Mutational analysis of a minibinder against a HicB family protein from Peribacillus deserti

Target sequence: MGGEQMPFYQFYALVEPREDAFFVKFPDIKSCFAEGKTRTEAVTLAEDTLGAYLSFCEDERTEIPEPSSESDIEVIQGTSLVQVQVNTDQYKGRTP

Starting binder sequence: SNRTERRIASIIRFIMILIAQLRRLEERLAEAKSPEDKEFLEEMIEEVAEQIEPLIEKLREILQ

Structure prediction before any mutation:
Amino acid sequence: MGGEQMPFYQFYALVEPREDAFFVKFPDIKSCFAEGKTRTEAVTLAEDTLGAYLSFCEDERTEIPEPSSESDIEVIQGTSLVQVQVNTDQYKGRTP
Amino acid sequence: SNRTERRIASIIRFIMILIAQLRRLEERLAEAKSPEDKEFLEEMIEEVAEQIEPLIEKLREILQ
């Protein structure tokens, strides 16, 4: 495999149901979270936030933490764990 | 340069996502019923807002 074009990242996220929303956060990346009215919407918005943030980190050359494994993440009562994958190439070279 | 243009684009994209999240959180706060939810949403709003300011400043510095 020749040179790598764009990095792929996988981070676990915690999904917390609340009264009228779902909140998603990343234990490894404190600045990334999202909310949505449905679970699917919240996870989709979290993916967008993560991708935009990681693309920003790559372009600023800011350190990106190594993702924790599933066994290293404490799942608090009432939350669930999902794996979120992003390709930062999809967030480069385009103005939103 | 191409690198400078990429930095500007990524900062703007991240800012726009954060602004959209802020608007969503503010709408949720206006509809919140419990004090617990209101406190949680206020904390989240503050955290998002705190991320936006440095990004705007960084953008200003690049565009000088």
């Amino acid at each position: 495999m020749g040179g790598e074009q764009m990095p792929f990242y996988q981070f676990y996220a915690l999904v917390e149901p609340r009264e009228d929303a779902f909140f998603v956060k990343f234990p490894d990346i404190k600045s990334c979270f999202a909310e949505g009215k449905t679970r699917t919407e919240a996870v989709t918005l979290a993916e967008d936030t993560l991708g935009a943030y990681l693309s920003f980190c790559e372009d600023e050359r800011t350190e990106i933490p190594e993702p924790s494994s599933e066994s290293d993440i404490e799942v608090i009562q009432g939350t669930s764990l999902v794996q979120v994958q992003v390709n930062t190439d999809q967030y480069k070279g385009r103005t939103p | 340069s191409n690198r400078t243009e990429r930095r500007i684009a990524s900062i703007i994209r991240f800012i726009m996502i954060l602004i959209a999240q802020l608007r969503r959180l503010e709408e949720r706060l206006a509809e919140a019923k419990s004090p617990e939810d209101k406190e949680f949403l206020e904390e989240m709003i503050e955290e998002v807002a705190e991320q936006i300011e440095p990004l705007i400043e960084k953008l200003r510095e690049i565009l000088q």

The 64-residue binder laid two helices across a site made of target helices (including T49, A52, F56, D59 and E60), strands (R18, F23, F33 and E35) and neighbouring loops. All structures and binding effects described here were predicted by computation, and none was measured. Every mutation was made in the binder, and each mutant was compared with the working design, the best sequence up to that point.

With R13A, R24S and Q51F, predicted affinity fell sharply. Alanine gave up R13's contacts with target Y91 and R94. S24 hydrogen-bonded to target E35 but could not replace the arginine's salt bridges to E35 and E41, and F51 touched target S31 without the glutamine's hydrogen bond to its backbone. Any of these losses could have contributed.

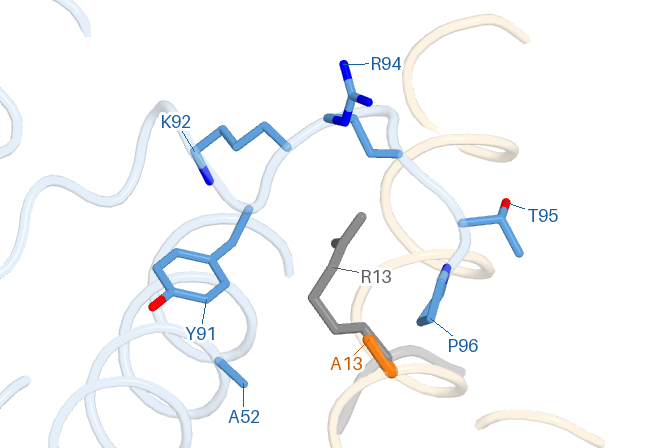
R13A near target Y91, R94 and P96, with the old side chain in gray, the new one in orange and target residues in blue. Throughout, dashed lines are the polar contacts of just the one model drawn; the text follows the consensus of the predictions, so the two can differ.

The combination of R6F, K33L and L55M scored far below the working design. F6 traded a glancing contact with target D59 for one with G93, L33 lost a marginal contact with target E19, and M55 stayed against target F56. These modest changes did not explain so large a drop.

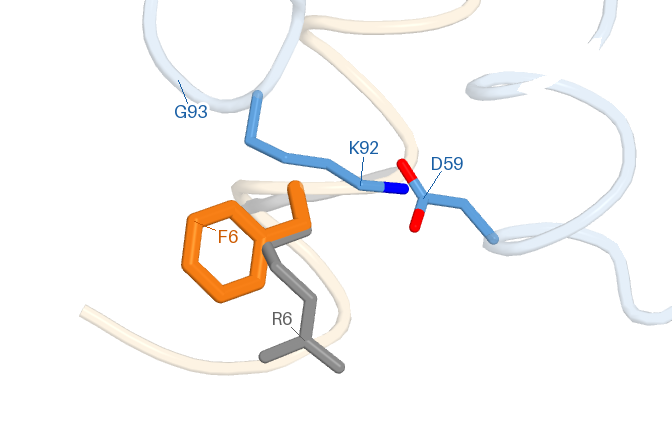
R6F with target D59, K92 and G93.

F40P was predicted to be strongly deleterious. The ring of F40, in the second helix, had rested against target R18 and F23, whereas proline only grazed R18, and binder D37 lost its salt bridge to that arginine. Since proline also lacks the amide hydrogen needed within a helix, backbone strain may have compounded the loss of the ring.

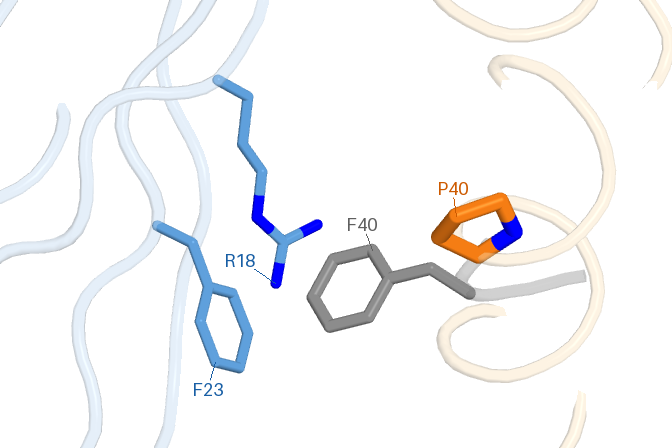
F40P with target R18 and F23.

R7Y was predicted to be neutral and was not retained. Tyrosine stayed against target D59 and replaced the salt bridge to target E60 with a hydrogen bond. Binder R3 and S10 lost hydrogen bonds to D59, while new contacts with target Q90, K92 and T95 may have compensated.

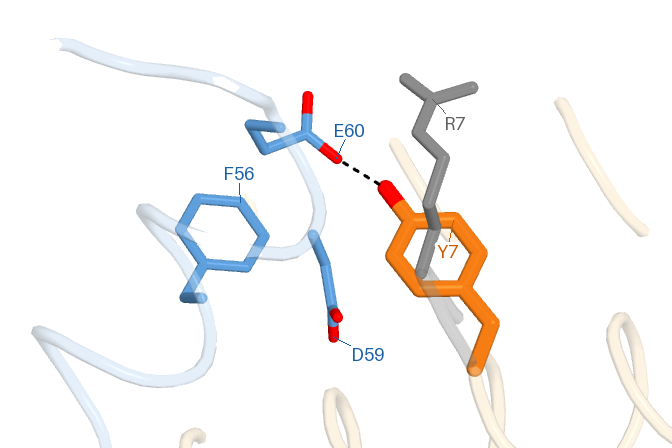
R7Y with target F56, D59 and E60.

Together, R28N, F40Y and Q51D were predicted to impair binding severely. R28 had reached target D20 and A21 and formed a salt bridge with E35, but the shorter, uncharged N28 made only a hydrogen bond to E35. D51 lost the hydrogen bond to target S31, while Y40 preserved the contacts with target R18 and F23. The polar losses were plausible causes, although the added hydroxyl could not be excluded.

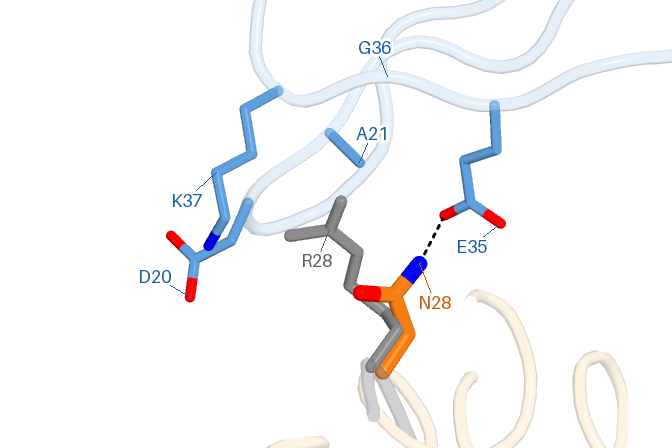
R28N with target D20, A21 and E35.

Predicted affinity rose with D37E. Aspartate had formed a salt bridge with target R18 while lying near the similarly charged E19. Glutamate kept the bridge and lay against both residues, and the backbone of binder K33 gained a hydrogen bond to E19. The extra methylene probably let the acid reach its partner with a better fit. This mutant became the working design.

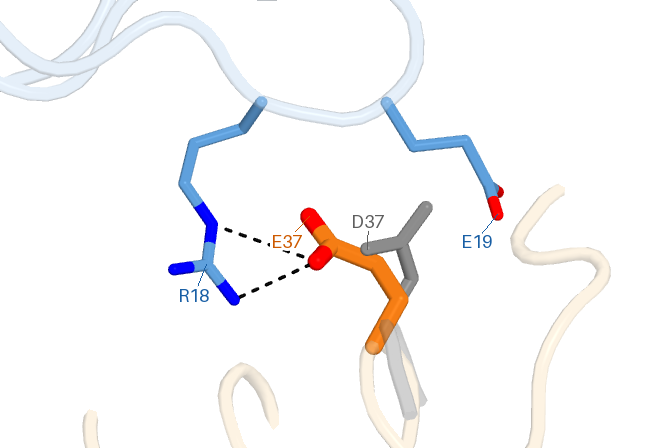
D37E with target R18 and E19.

S34R left predicted affinity essentially unchanged and was not carried forward. This loop position hydrogen-bonded to target E19 through its backbone, which either residue could supply, and the arginine formed no salt bridge despite the nearby acid.

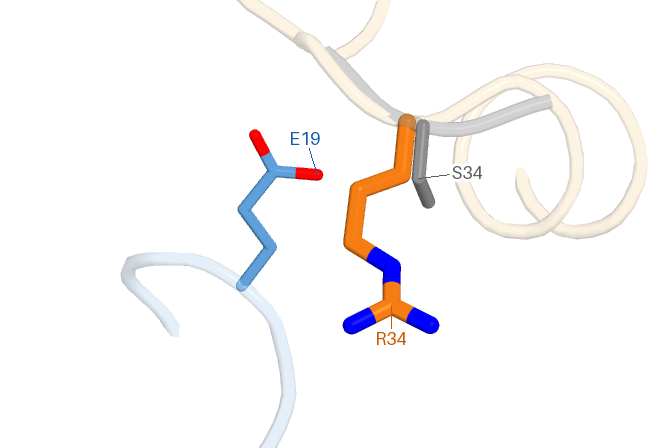
S34R with target E19.

L55Y scored below the working design. Tyrosine contacted target F56 as leucine had, but farther away binder R13 lost its hydrogen bond to target Y91 and binder L25 left target E35, although binder R24 gained polar contacts with E35. The larger, more polar side chain may have altered how the helices sat on the target.

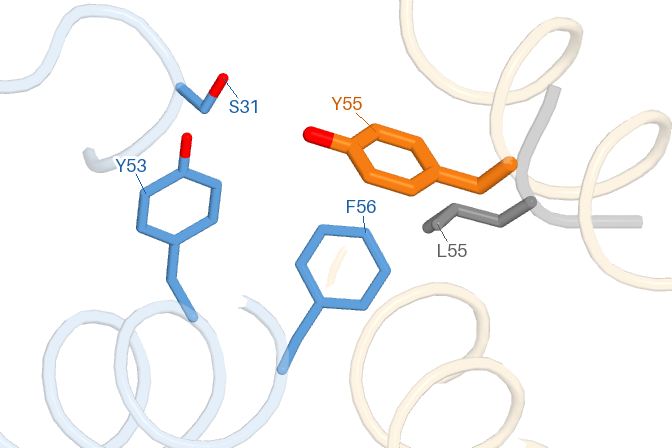
L55Y with target S31, Y53 and F56.

Combining R6W, R7S and E37W caused a large fall in predicted affinity. W6 reached target R94, but S7 was too short to maintain the link to target E60. W37 covered target R18, E19 and F23 at the expense of the salt bridge to R18, and binder Q21 lost its hydrogen bond to target T49. Added aromatic surface apparently could not offset the missing polar interactions.

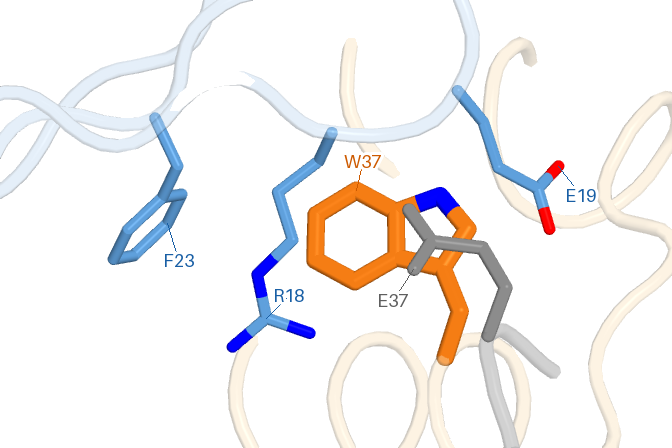
E37W with target R18, E19 and F23.

I11T, Q21N and L25F were jointly predicted to be beneficial. T11 maintained the contact with target F56, and N21 kept the hydrogen bond to target T49 while giving up one to the backbone of F33. Whereas L25 had touched target E35, F25 also reached F23 and F33. Filling this aromatic patch was a plausible source of the gain, but no mutation was tested alone. All three entered the working design.

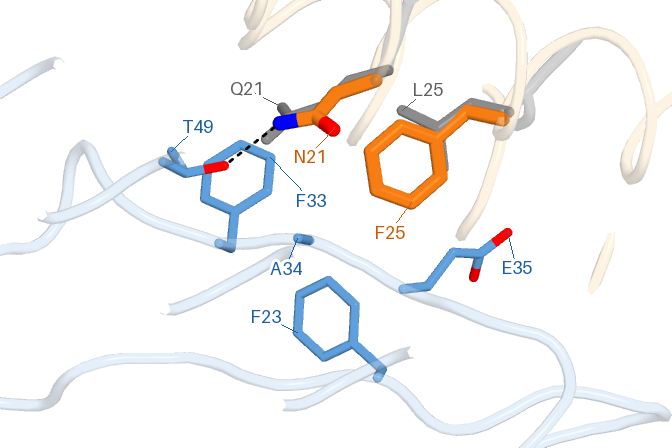
Q21N and L25F with target F23, F33, E35 and T49.

The mutant carrying F14Y, I17L and F40A scored far below this new working design. Y14 retained the contacts with target A52, Y53 and F56, and L17 stayed by target D48 while shifting from T49 to A52. A40 no longer reached target R18 or F23, and binder K33 disengaged from target E19. Removal of the ring at 40 was the most evident loss, though its share was not isolated.

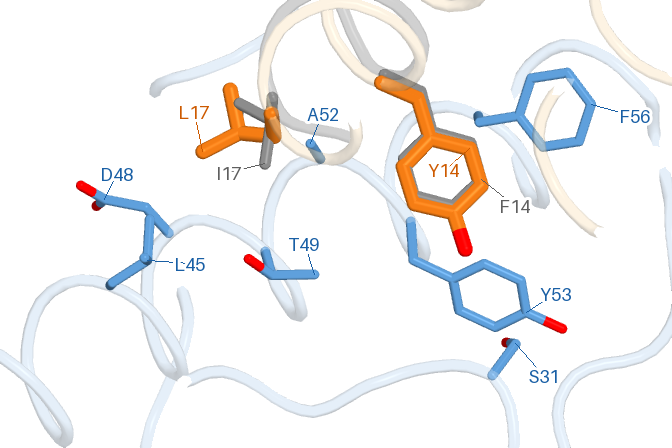
F14Y and I17L with target D48, T49, A52, Y53 and F56.

R3Q, R28Q and V48I together were predicted to be neutral and were set aside. Q3 lost the hydrogen bond to the backbone of target D59, Q28 touched target E35 without a salt bridge, and I48 met target F33 as valine had. Each arginine had also sat near a positive target residue, R3 near R61 and R28 near R18, so relief of repulsion may have balanced the lost bonds.

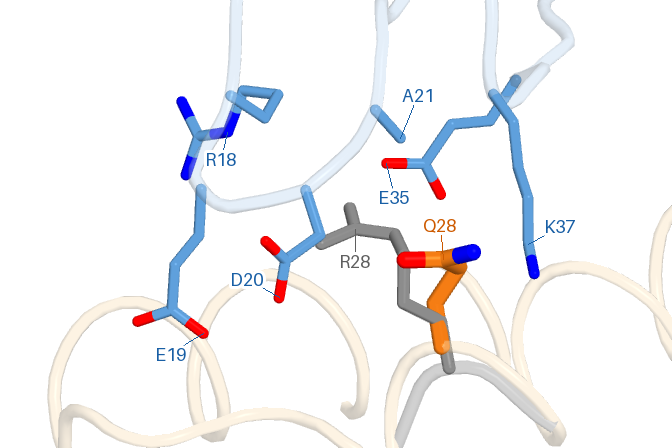
R28Q with target R18, E19, A21 and E35.

Predicted affinity also held steady with R6H, I17V and L41I, which were not adopted. H6 drew back from target D59, and I41 lost an already faint contact with target E35. V17 kept target T49 and exchanged D48 for A52, suggesting that a smaller branched side chain could still fit against this helix.

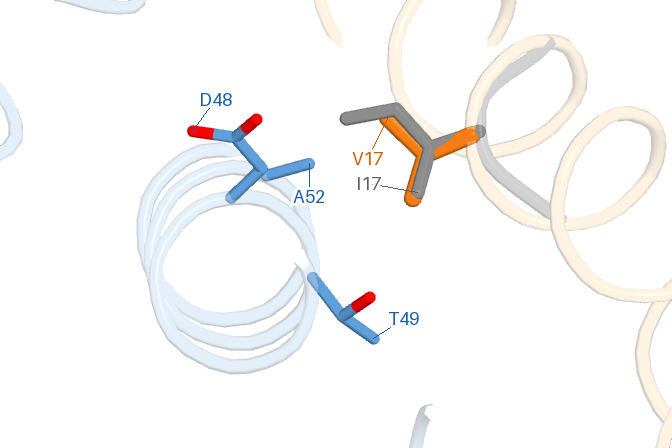
I17V with target D48, T49 and A52.

E47D scored level with the working design, which was kept. Aspartate made firmer contact with target F33 than glutamate had, but an acid offers little to a phenyl ring, which may explain the lack of benefit.

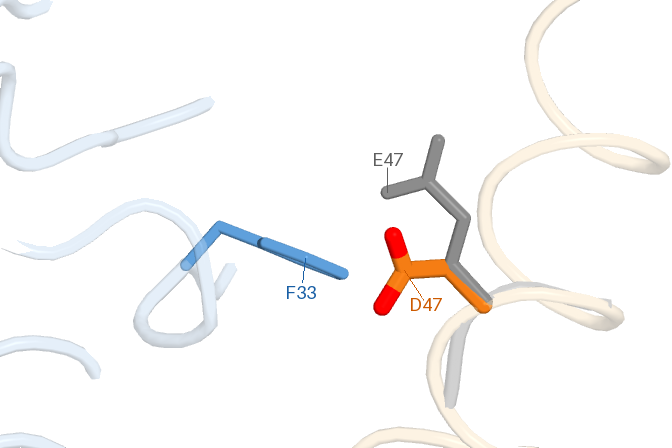
E47D with target F33.

F14S was predicted to impair binding. Phenylalanine had nestled among target A52, Y53 and F56, while serine only brushed A52 and F56, and binder T11 also lost touch with F56. The small polar residue probably left this hydrophobic surface poorly covered.

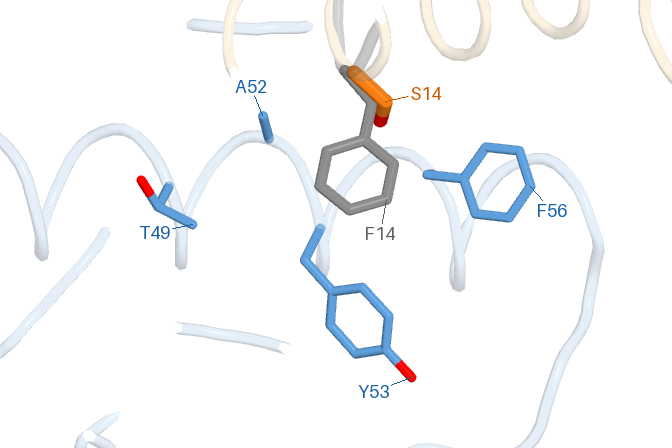
F14S with target A52, Y53 and F56.

With F25W, predicted affinity fell. Tryptophan retained the contacts with target F23, F33 and E35 and added a hydrogen bond to E35. However, binder F14 parted from target F56, N21 from target T49 and R24 from target L45. The bulkier indole may have displaced the first helix, costing more than its new bond provided.

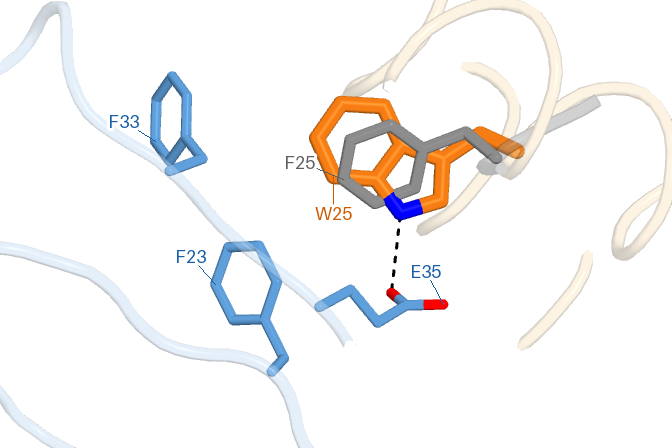
F25W with target F23, F33 and E35.

M44K had no appreciable effect on predicted affinity and was not taken up. Lysine lay against target F23 and F33 just as methionine had, presumably because its long aliphatic stem could serve the same purpose.

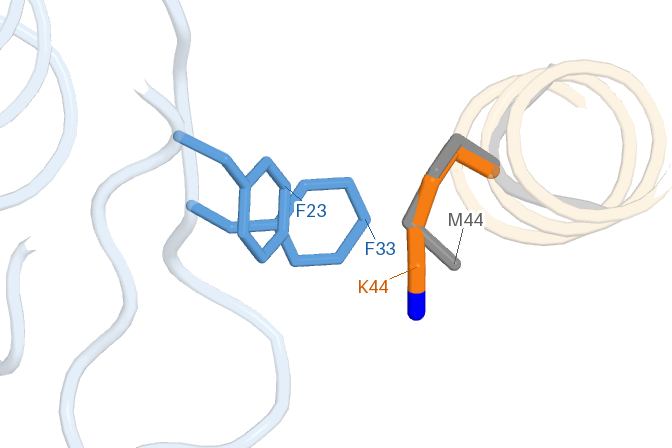
M44K with target F23 and F33.

R24K, F25A and F40Y in combination were predicted to be strongly deleterious. K24 stayed against target L45 and gained a salt bridge to target E41, but A25 abandoned target F23, F33 and E35. Y40 kept target R18 while shifting from F23 to E35, and binder K33 lost hold of target E19. Uncovering the aromatic patch from both sides was a likely cause, although the individual effects could not be separated.

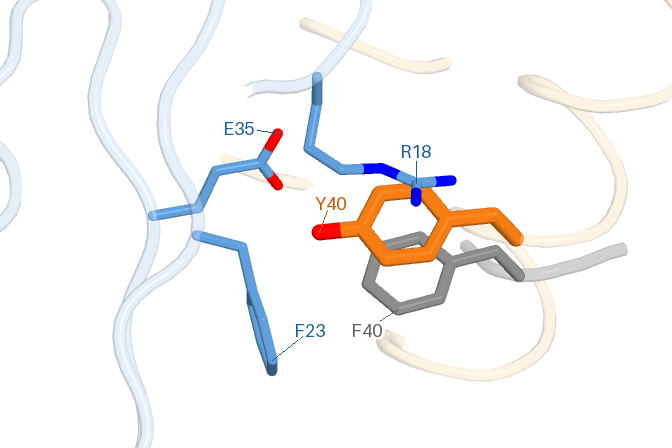
F40Y with target R18, F23 and E35.

The best design overall carried I11T, Q21N, L25F and D37E. It scored far above the starting binder, and its interface was predicted with confidence.

Final binder sequence: SNRTERRIASTIRFIMILIANLRRFEERLAEAKSPEEKEFLEEMIEEVAEQIEPLIEKLREILQ

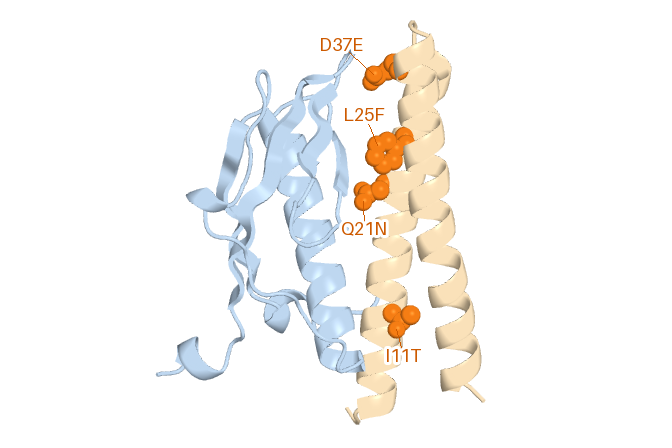
The final complex, with the target in pale blue, the binder in pale orange and side chains that differ from the start as orange spheres.

Overall, the predictions favored a binder that covered two hydrophobic regions with suitably sized rings. On the target helix, A52, Y53 and F56 were better served by phenylalanine than by serine at binder position 14, and leucine was preferred to tyrosine at 55. On the target strands, the best design placed phenylalanine at 25 against F23 and F33, and another at 40 against R18 and F23. Tryptophan at 25 and proline at 40 were each unfavorable alone, while alanine at either position and tyrosine at 40 appeared only in strongly deleterious combinations.

Around these regions, the predictions favored glutamate over aspartate at binder position 37 to pair with target R18, and both Q21 and N21 supplied a hydrogen bond to target T49. Binder positions 7, 34, 44 and 47 tolerated the single substitutions tried, and the salt bridges of binder R7 and R28 could be lost without net cost in some mutants. The pattern argued against removing the central rings, or adding bulk or a hydrogen bond at the expense of contacts elsewhere along the helices.